How does a small helical protein hold on to a surface crowded with charge? The site on our target, a DUF4406 domain-containing protein, ran along a helix and the loops beside it, mixing acidic and basic side chains with a few hydrophobic ones. Covering such groups costs them their water, so a binder has to offer suitable partners in return.

The target sequence: MKKAMIVQPMNGLGEGQILEARTKAVAELERRGYEVVDTYFKDGLVVPPKVVNVPLYYMSQSLGKMAECDAVYLCDGWENARGCKVERAAAVAYDLELIGYDLPCRGDAS

The starting design, an 81-residue minibinder: GLTRKEYLKNMDEIAEEIRERSPDPEERRYYLLFSAEFLYRFREGRLTPEDFESLIERLRKKYPNSDFVIERLKEVVEKYQ

Computed backbone of the complex, before any changes:
């Protein structure tokens, strides 16, 4: 079974908005036959004392989970979120499938 | 059912209470995800009375401390039906 992780904006959003986006993404990924890899780490990470850049540390853990995946699901708003842009760039660079809300581009229509 | 604005408001309130009252990260994560899906089904008009009771019972059996979550979800359904 193919595995996917969710790439969603977090910064400046309420928990309801984060959970809404995740709920929709999980439903779509499961409908498409993906197993969702859990990247909702917020409460479960112990940040080592030597870490100076905490957001970058969290990104490293997200990328670690991405290494387990065949695809990433890009949630709406990703193009304006720093973390999502980094995650998408990694997915592209390492040849993961990109899934999301997006409309087909002109050369992609079927 | 719920509008998107009502969904977000109630989810924010429920999430805040879950984080205040549930110290275990796994249990807390389960409550957050369960509540989000539960209310999303309600918002979409896809929560039958049978589904309602079945989901609540499943939550209660999985986590004995879940009564406060169940009460809040029932209050939302009752208020907005």
């Amino acid at each position: 079974m193919k595995k996917a992780m969710i790439v969603q904006p977090m910064n400046g959003l309420g928990e309801g908005q984060i959970l809404e986006a995740r709920t929709k993404a999980v439903a779509e990924l499961e409908r498409r036959g993906y197993e969702v890899v859990d990247t909702y780490f917020k409460d479960g990470l112990v940040v080592p004392p030597k870490v100076v850049n905490v957001p970058l540390y969290y990104m490293s853990q997200s990328l670690g989970k991405m290494a387990e995946c065949d695809a990433v699901y890009l949630c709406d708003g990703w193009e304006n979120a720093r973390g999502c842009k980094v995650e998408r760039a990694a997915a592209v660079a390492y040849d993961l499938e990109l899934i999301g809300y997006d409309l087909p581009c002109r050369g992609d229509a079927s | 059912g719920l509008t998107r604005k009502e969904y977000l408001k109630n989810m924010d309130e429920i999430a805040e209470e879950i984080r205040e009252r549930s110290p275990d990260p796994e249990e807390r994560r389960y409550y957050l995800l369960f509540s989000a899906e539960f209310l999303y089904r309600f918002r979409e008009g896809r929560l039958t009375p049978e589904d309602f009771e079945s989901l609540i019972e499943r939550l209660r059996k999985k986590y004995p401390n879940s009564d406060f979550v169940i009460e809040r979800l029932k209050e939302v359904v009752e208020k907005y039906q």

All the structures and binding effects here were computed, and none was measured. Each trial altered the template, meaning the best design up to that point.

## Trial 1: positions 15, 32 and 37

Ala15Ser/Leu32Gln/Glu37Tyr was predicted to be strongly deleterious, and the variant could not be placed reliably on the target. In the template, the binder's first helix set Ala15 against target Glu15, while its second rested Leu32 on target Leu19 and brushed Thr23 with Glu37. Glutamine may have spoiled the hydrophobic leucine pairing, though the bulky tyrosine was also a suspect.

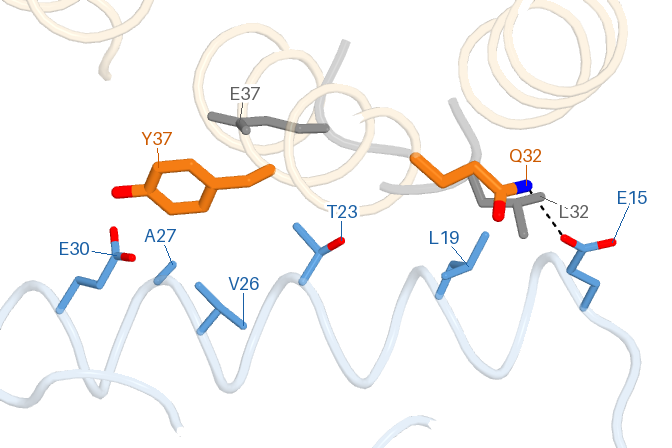
Leu32Gln and Glu37Tyr near target Glu15, Leu19 and Thr23, with old side chains in gray, new ones in orange and target residues in blue. The close-ups each come from a single predicted structure, whose polar contacts are dashed; a bond that most other predictions lack is treated as absent in the text.

## Trial 2: positions 8, 29 and 32

With Leu8Met/Arg29His/Leu32Asn, the modelled interaction got much weaker, leaving no dependable pose. Binder Leu8 had covered target Gly16, Gln17 and Glu20, and binder Arg29 had formed a salt bridge with target Asp38. Histidine, shorter and mostly uncharged, would struggle to replace that bridge, and asparagine again offered target Leu19 a polar partner.

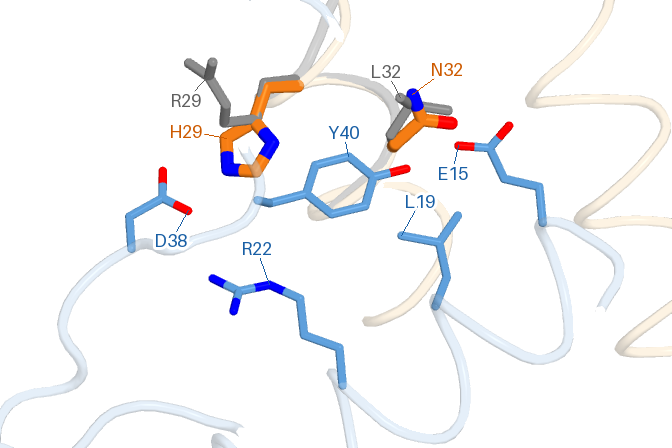
Arg29His and Leu32Asn, laid onto the template's pose, near target Leu19, Arg22 and Asp38.

## Trial 3: positions 4, 12 and 33

Arg4Lys/Asp12Leu/Leu33Arg scored far below the template, with no trustworthy complex. Binder Arg4 had paired with target Glu20, binder Asp12 had hydrogen-bonded to the backbone of target Gly16, and binder Leu33 had lain against target Arg22. Lysine kept the charge, but leucine's side chain cannot hydrogen-bond, and an arginine facing Arg22 risked repulsion. Any of the three could have contributed.

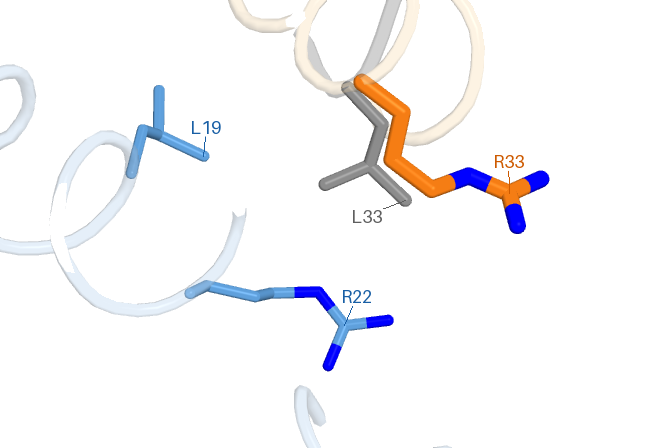
Leu33Arg, laid onto the template's pose, beside target Leu19 and Arg22.

## Trial 4: positions 8, 33 and 52

Leu8Ile/Leu33His/Phe52Leu was predicted to strengthen binding, and it became the template. Like the leucine before it, binder His33 lay against target Arg22, but it also reached the target's Tyr40 and hydrogen-bonded to its Asp38. A flat ring with polar nitrogens suits such a mixed patch. Binder Ile8 kept target Gly16 and Gln17 while giving up Glu20, and position 52, in the third helix, had no lasting target contact before or after. Histidine was the likeliest source of the gain, although it was not tested alone.

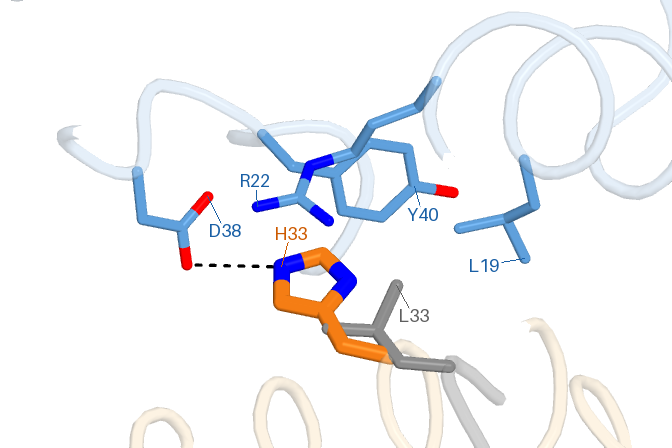
Leu33His among target Leu19, Arg22, Asp38 and Tyr40.

## Trial 5: positions 11, 12 and 33

After Met11Ser/Asp12His/His33Ser, predicted binding weakened sharply and no convincing pose emerged. Serine was probably too short to span target Arg22, Asp38 and Tyr40 as the histidine had. The variant also replaced the aspartate bonded to target Gly16 and shortened binder Met11, which had grazed Gly16 and Leu19, so the cause stayed uncertain.

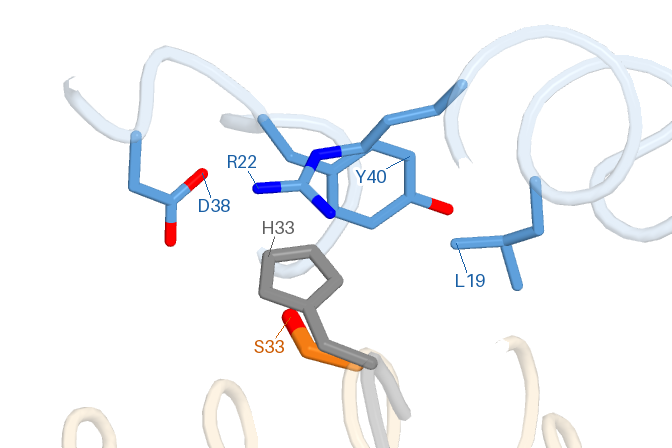
His33Ser, laid onto the template's pose, facing target Arg22, Asp38 and Tyr40.

## Trial 6: positions 15 and 22

Ala15Ser/Ser22Val scored above the template and replaced it. Binder Ser15 sat against target Glu15 just as alanine had, and binder Arg19 gained close contact with that same glutamate. Position 22, in a binder loop, made no persistent target contact in either form. A small hydroxyl is a reasonable neighbour for a carboxylate, but the contacts did not reveal which change helped. Serine's success here did suggest that the other changes had caused the loss in trial 1.

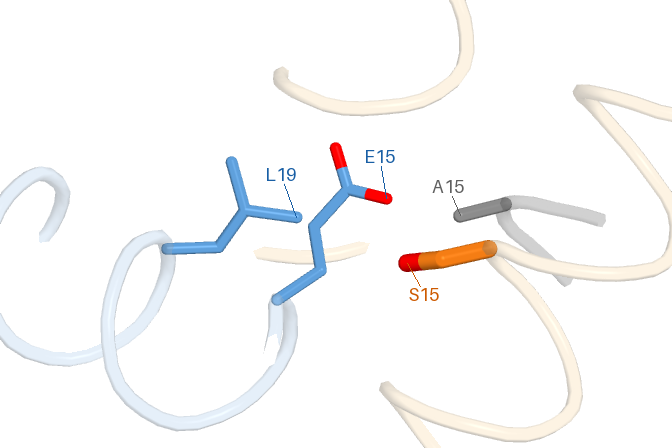
Ala15Ser beside target Glu15 and Leu19.

## Trial 7: positions 7 and 38

For Tyr7Phe/Phe38Val, the prediction was strongly deleterious. The ring at binder position 7 still rested on target Glu20 without its hydroxyl, and position 38, in the second helix, engaged the target neither before nor after. Elsewhere, binder Arg19 lost its snug fit against target Glu15, and binder Pro25 left target Gly44. Shrinking Phe38 may have disturbed the binder's own packing, but the contacts at the changed positions did not explain the drop.

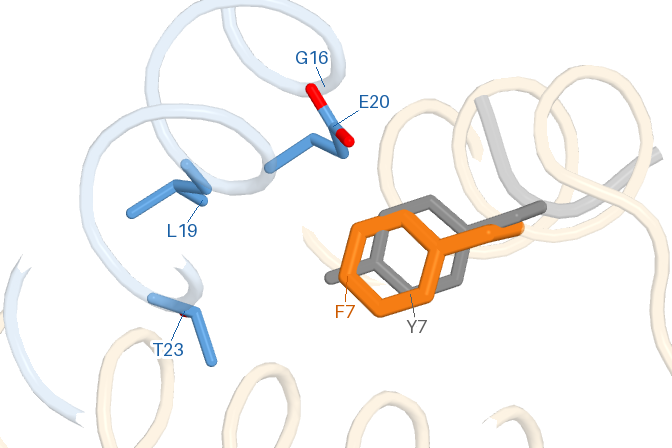
Tyr7Phe near target Gly16, Leu19, Glu20 and Thr23.

## Trial 8: positions 7 and 28

Tyr7Phe/Arg28Ile was predicted to be neutral, so the template stayed. Binder Phe7 touched target Thr23 as well as Glu20. Binder Arg28, which bridged to target Asp43 in the starting design, only skimmed Asp43 and Gly44 in this template, so isoleucine apparently had little to lose. Small rearrangements included a new hydrogen bond from binder Ser15 to target Glu15. Since phenylalanine was tolerated here, Phe38Val became the likelier culprit in trial 7.

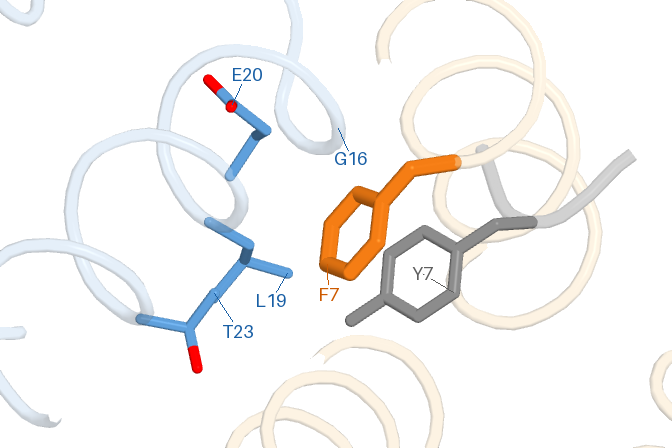
Tyr7Phe with target Leu19, Glu20 and Thr23.

## Trial 9: positions 4, 29 and 40

Arg4Val/Arg29Ala/Tyr40Gln made the modelled interaction far weaker, and its position on the target was unresolved. Valine and alanine could not supply the arginines' salt bridges to target Glu20 and Asp38. The binder's own Tyr40, at the far end of its second helix, had covered target Thr23 and Lys24, and glutamine offered no comparable ring. With so much removed together, the loss could not be apportioned.

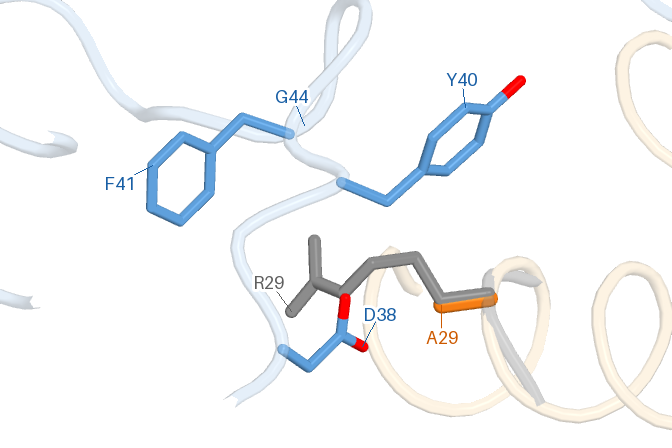
Arg29Ala, laid onto the template's pose, near target Asp38, Tyr40, Phe41 and Gly44.

## Trial 10: positions 16, 23 and 37

Glu16Ala/Pro23Arg/Glu37Ala scored about level with the template and was not kept. Binder positions 16 and 23 made no regular contact with the target, whichever residue they held. At binder position 37, alanine brushed target Thr23 as lightly as glutamate had, suggesting that the carboxylate contributed little.

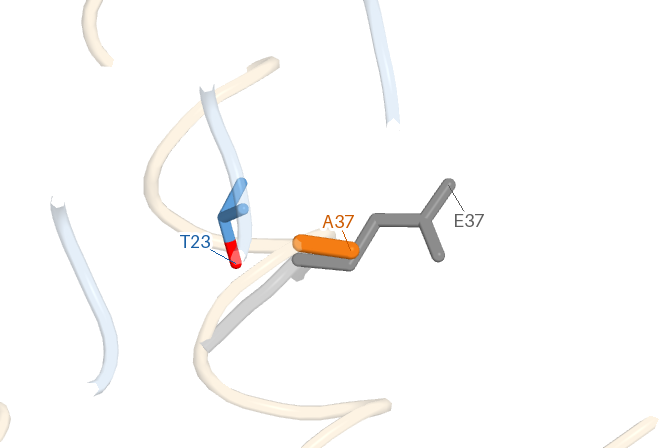
Glu37Ala opposite target Thr23.

## Trial 11: positions 4 and 37

Arg4Ile/Glu37Gln was predicted to weaken binding greatly. Binder Ile4 still touched target Glu20 but could not form a salt bridge, and binder Arg43 lost its bridge to that glutamate too. Binder Gln37 only grazed target Thr23 and Val26. Given that position 37 had just tolerated losing its charge, the better explanation was that Glu20 remained covered while losing its positive partners.

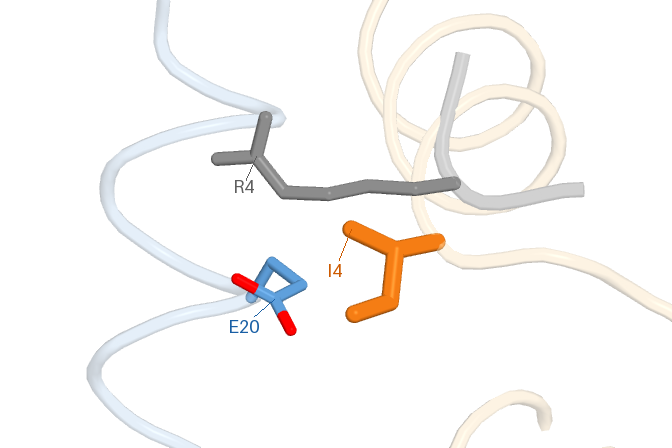
Arg4Ile against target Glu20.

## Trial 12: positions 12 and 15

Asp12Asn/Ser15Pro fell far below the template in the predictions. Binder Asn12 kept the backbone hydrogen bond to target Gly16, added bonds to Gln17 and touched Gly14, while binder Pro15 stayed against target Glu15. However, binder Arg4 lost target Glu20, Ile8 lost Gly16, and Arg19 came close to the like-charged target Lys42. Proline lacks the backbone hydrogen that a helix relies on and may have distorted the first helix, although asparagine could not be cleared.

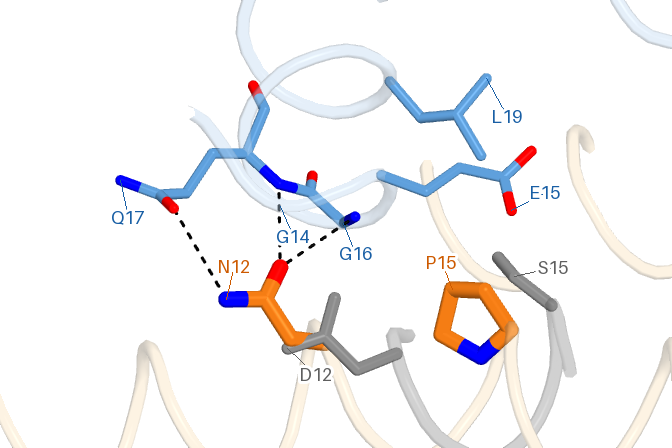
Asp12Asn and Ser15Pro along target Gly14, Glu15, Gly16 and Gln17.

## Trial 13: positions 11 and 25

The predicted effect of Met11Glu/Pro25Phe was severely deleterious, with no settled binding pose. Binder Met11 had lightly touched target Gly16 and Leu19, so glutamate would bring a charge beside a hydrophobic residue on an already acidic helix. Binder Pro25, at the start of the second helix, had nestled against target Gly44, where phenylalanine may have been too large.

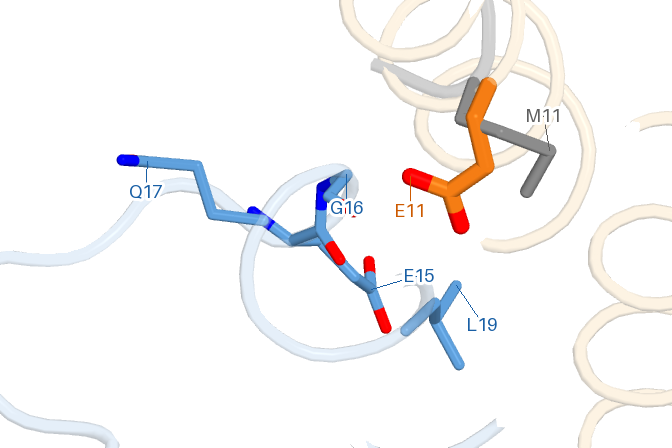
Met11Glu, laid onto the template's pose, near target Glu15, Gly16, Gln17 and Leu19.

## Trial 14: positions 7, 28 and 44

Tyr7Phe/Arg28Ile/Glu44Lys left the modelled interaction essentially unchanged, and the template stood. The first two changes behaved as in trial 8, and binder position 44 held no sustained target contact with either charge. Its neighbour Arg43 lost the salt bridge to target Glu20 at no evident cost, which suggested that this bridge was dispensable while binder Arg4 kept its own.

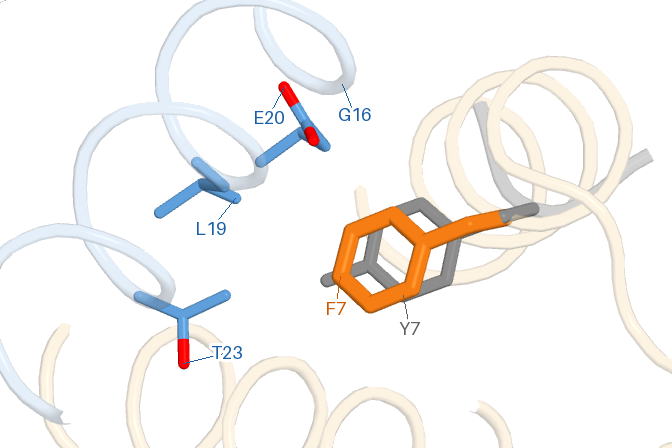
Tyr7Phe near target Gly16, Glu20 and Thr23.

## Trial 15: positions 33, 40 and 43

His33Asp/Tyr40His/Arg43Lys was predicted to be highly deleterious. Binder Asp33 abandoned target Arg22, Asp38 and Tyr40 and merely skimmed Leu19. An acid might seem a good match for Arg22, but this one was short and may have been repelled by Asp38. Binder His40 kept target Thr23 but lost Lys24, binder Lys43 no longer bridged to target Glu20, and binder Arg29 ended up near the positive target Arg22. After trial 14, the first two changes looked more suspect than the lysine.

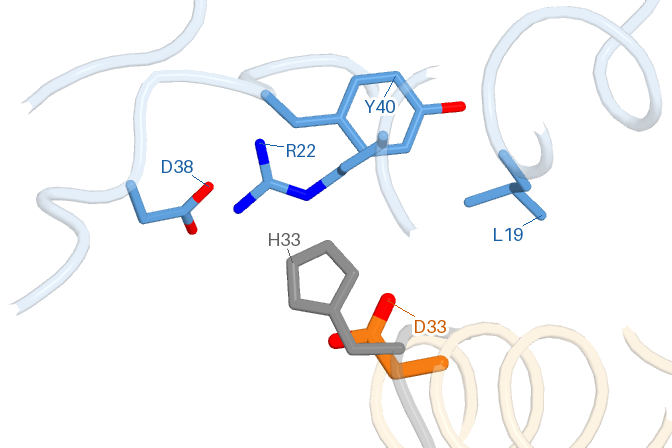
His33Asp with target Leu19, Arg22, Asp38 and Tyr40.

## Trial 16: positions 29 and 37

With Arg29Leu/Glu37Pro, the design scored far below the template. Binder Leu29 preserved the arginine's contact with target Tyr40 but lost the salt bridge to Asp38. Binder Pro37 still brushed target Thr23, yet placed a helix breaker within the second helix. Either the missing charge or a distorted backbone could have accounted for the result.

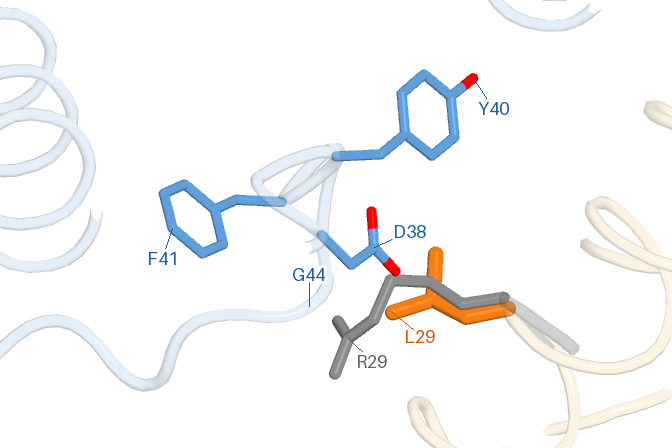
Arg29Leu near target Asp38, Tyr40, Phe41 and Gly44.

## What this target wants

The best design came from trial 6 and carried Leu8Ile/Ala15Ser/Ser22Val/Leu33His/Phe52Leu. It scored far above the starting design, with a confidently modelled interface.

Its sequence: GLTRKEYIKNMDEISEEIRERVPDPEERRYYLHFSAEFLYRFREGRLTPEDLESLIERLRKKYPNSDFVIERLKEVVEKYQ

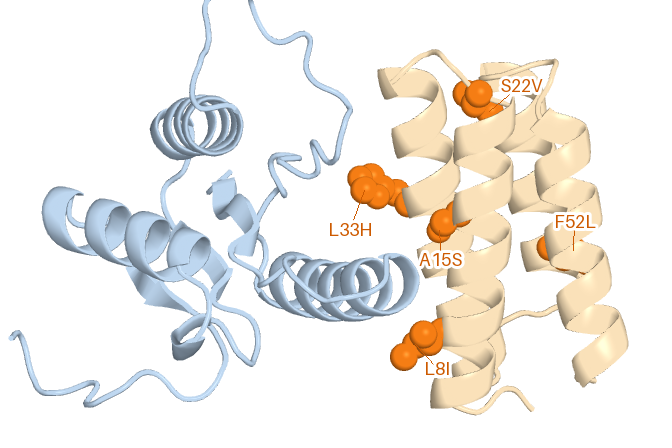
The final complex, with the target in pale blue, the binder in pale orange and side chains that differ from the start as orange spheres.

Because changes always came in groups, the preferences at single positions remained inferences. The predictions favored arginines facing the target's acids: binder Arg4 for Glu20 and Arg29 for Asp38. Binder Arg19, never varied, bridged to Glu15 and Asp43. Between these charges, they favored a hydrophobic Leu32 over target Leu19 and a polar ring, His33, across target Arg22, Asp38 and Tyr40.

Along the binder's first helix, the preferred pattern was an aromatic ring at 7, Ile8 against target Gly16 and Gln17, Met11 near Leu19, Asp12 bonded to the Gly16 backbone, and a small Ser15 beside Glu15. On the second helix, compact Pro25 met target Gly44, and binder Tyr40 covered target Thr23 and Lys24. Binder positions 16, 23, 28 and 44 tolerated the replacements tried, and position 37 accepted alanine.

The predictions argued against stripping the charge from binder positions 4 or 29, making 32 polar, putting arginine, serine or aspartate at 33, or inserting proline within either contacting helix. They also cautioned against shrinking Phe38, which may have supported the interface without being part of it.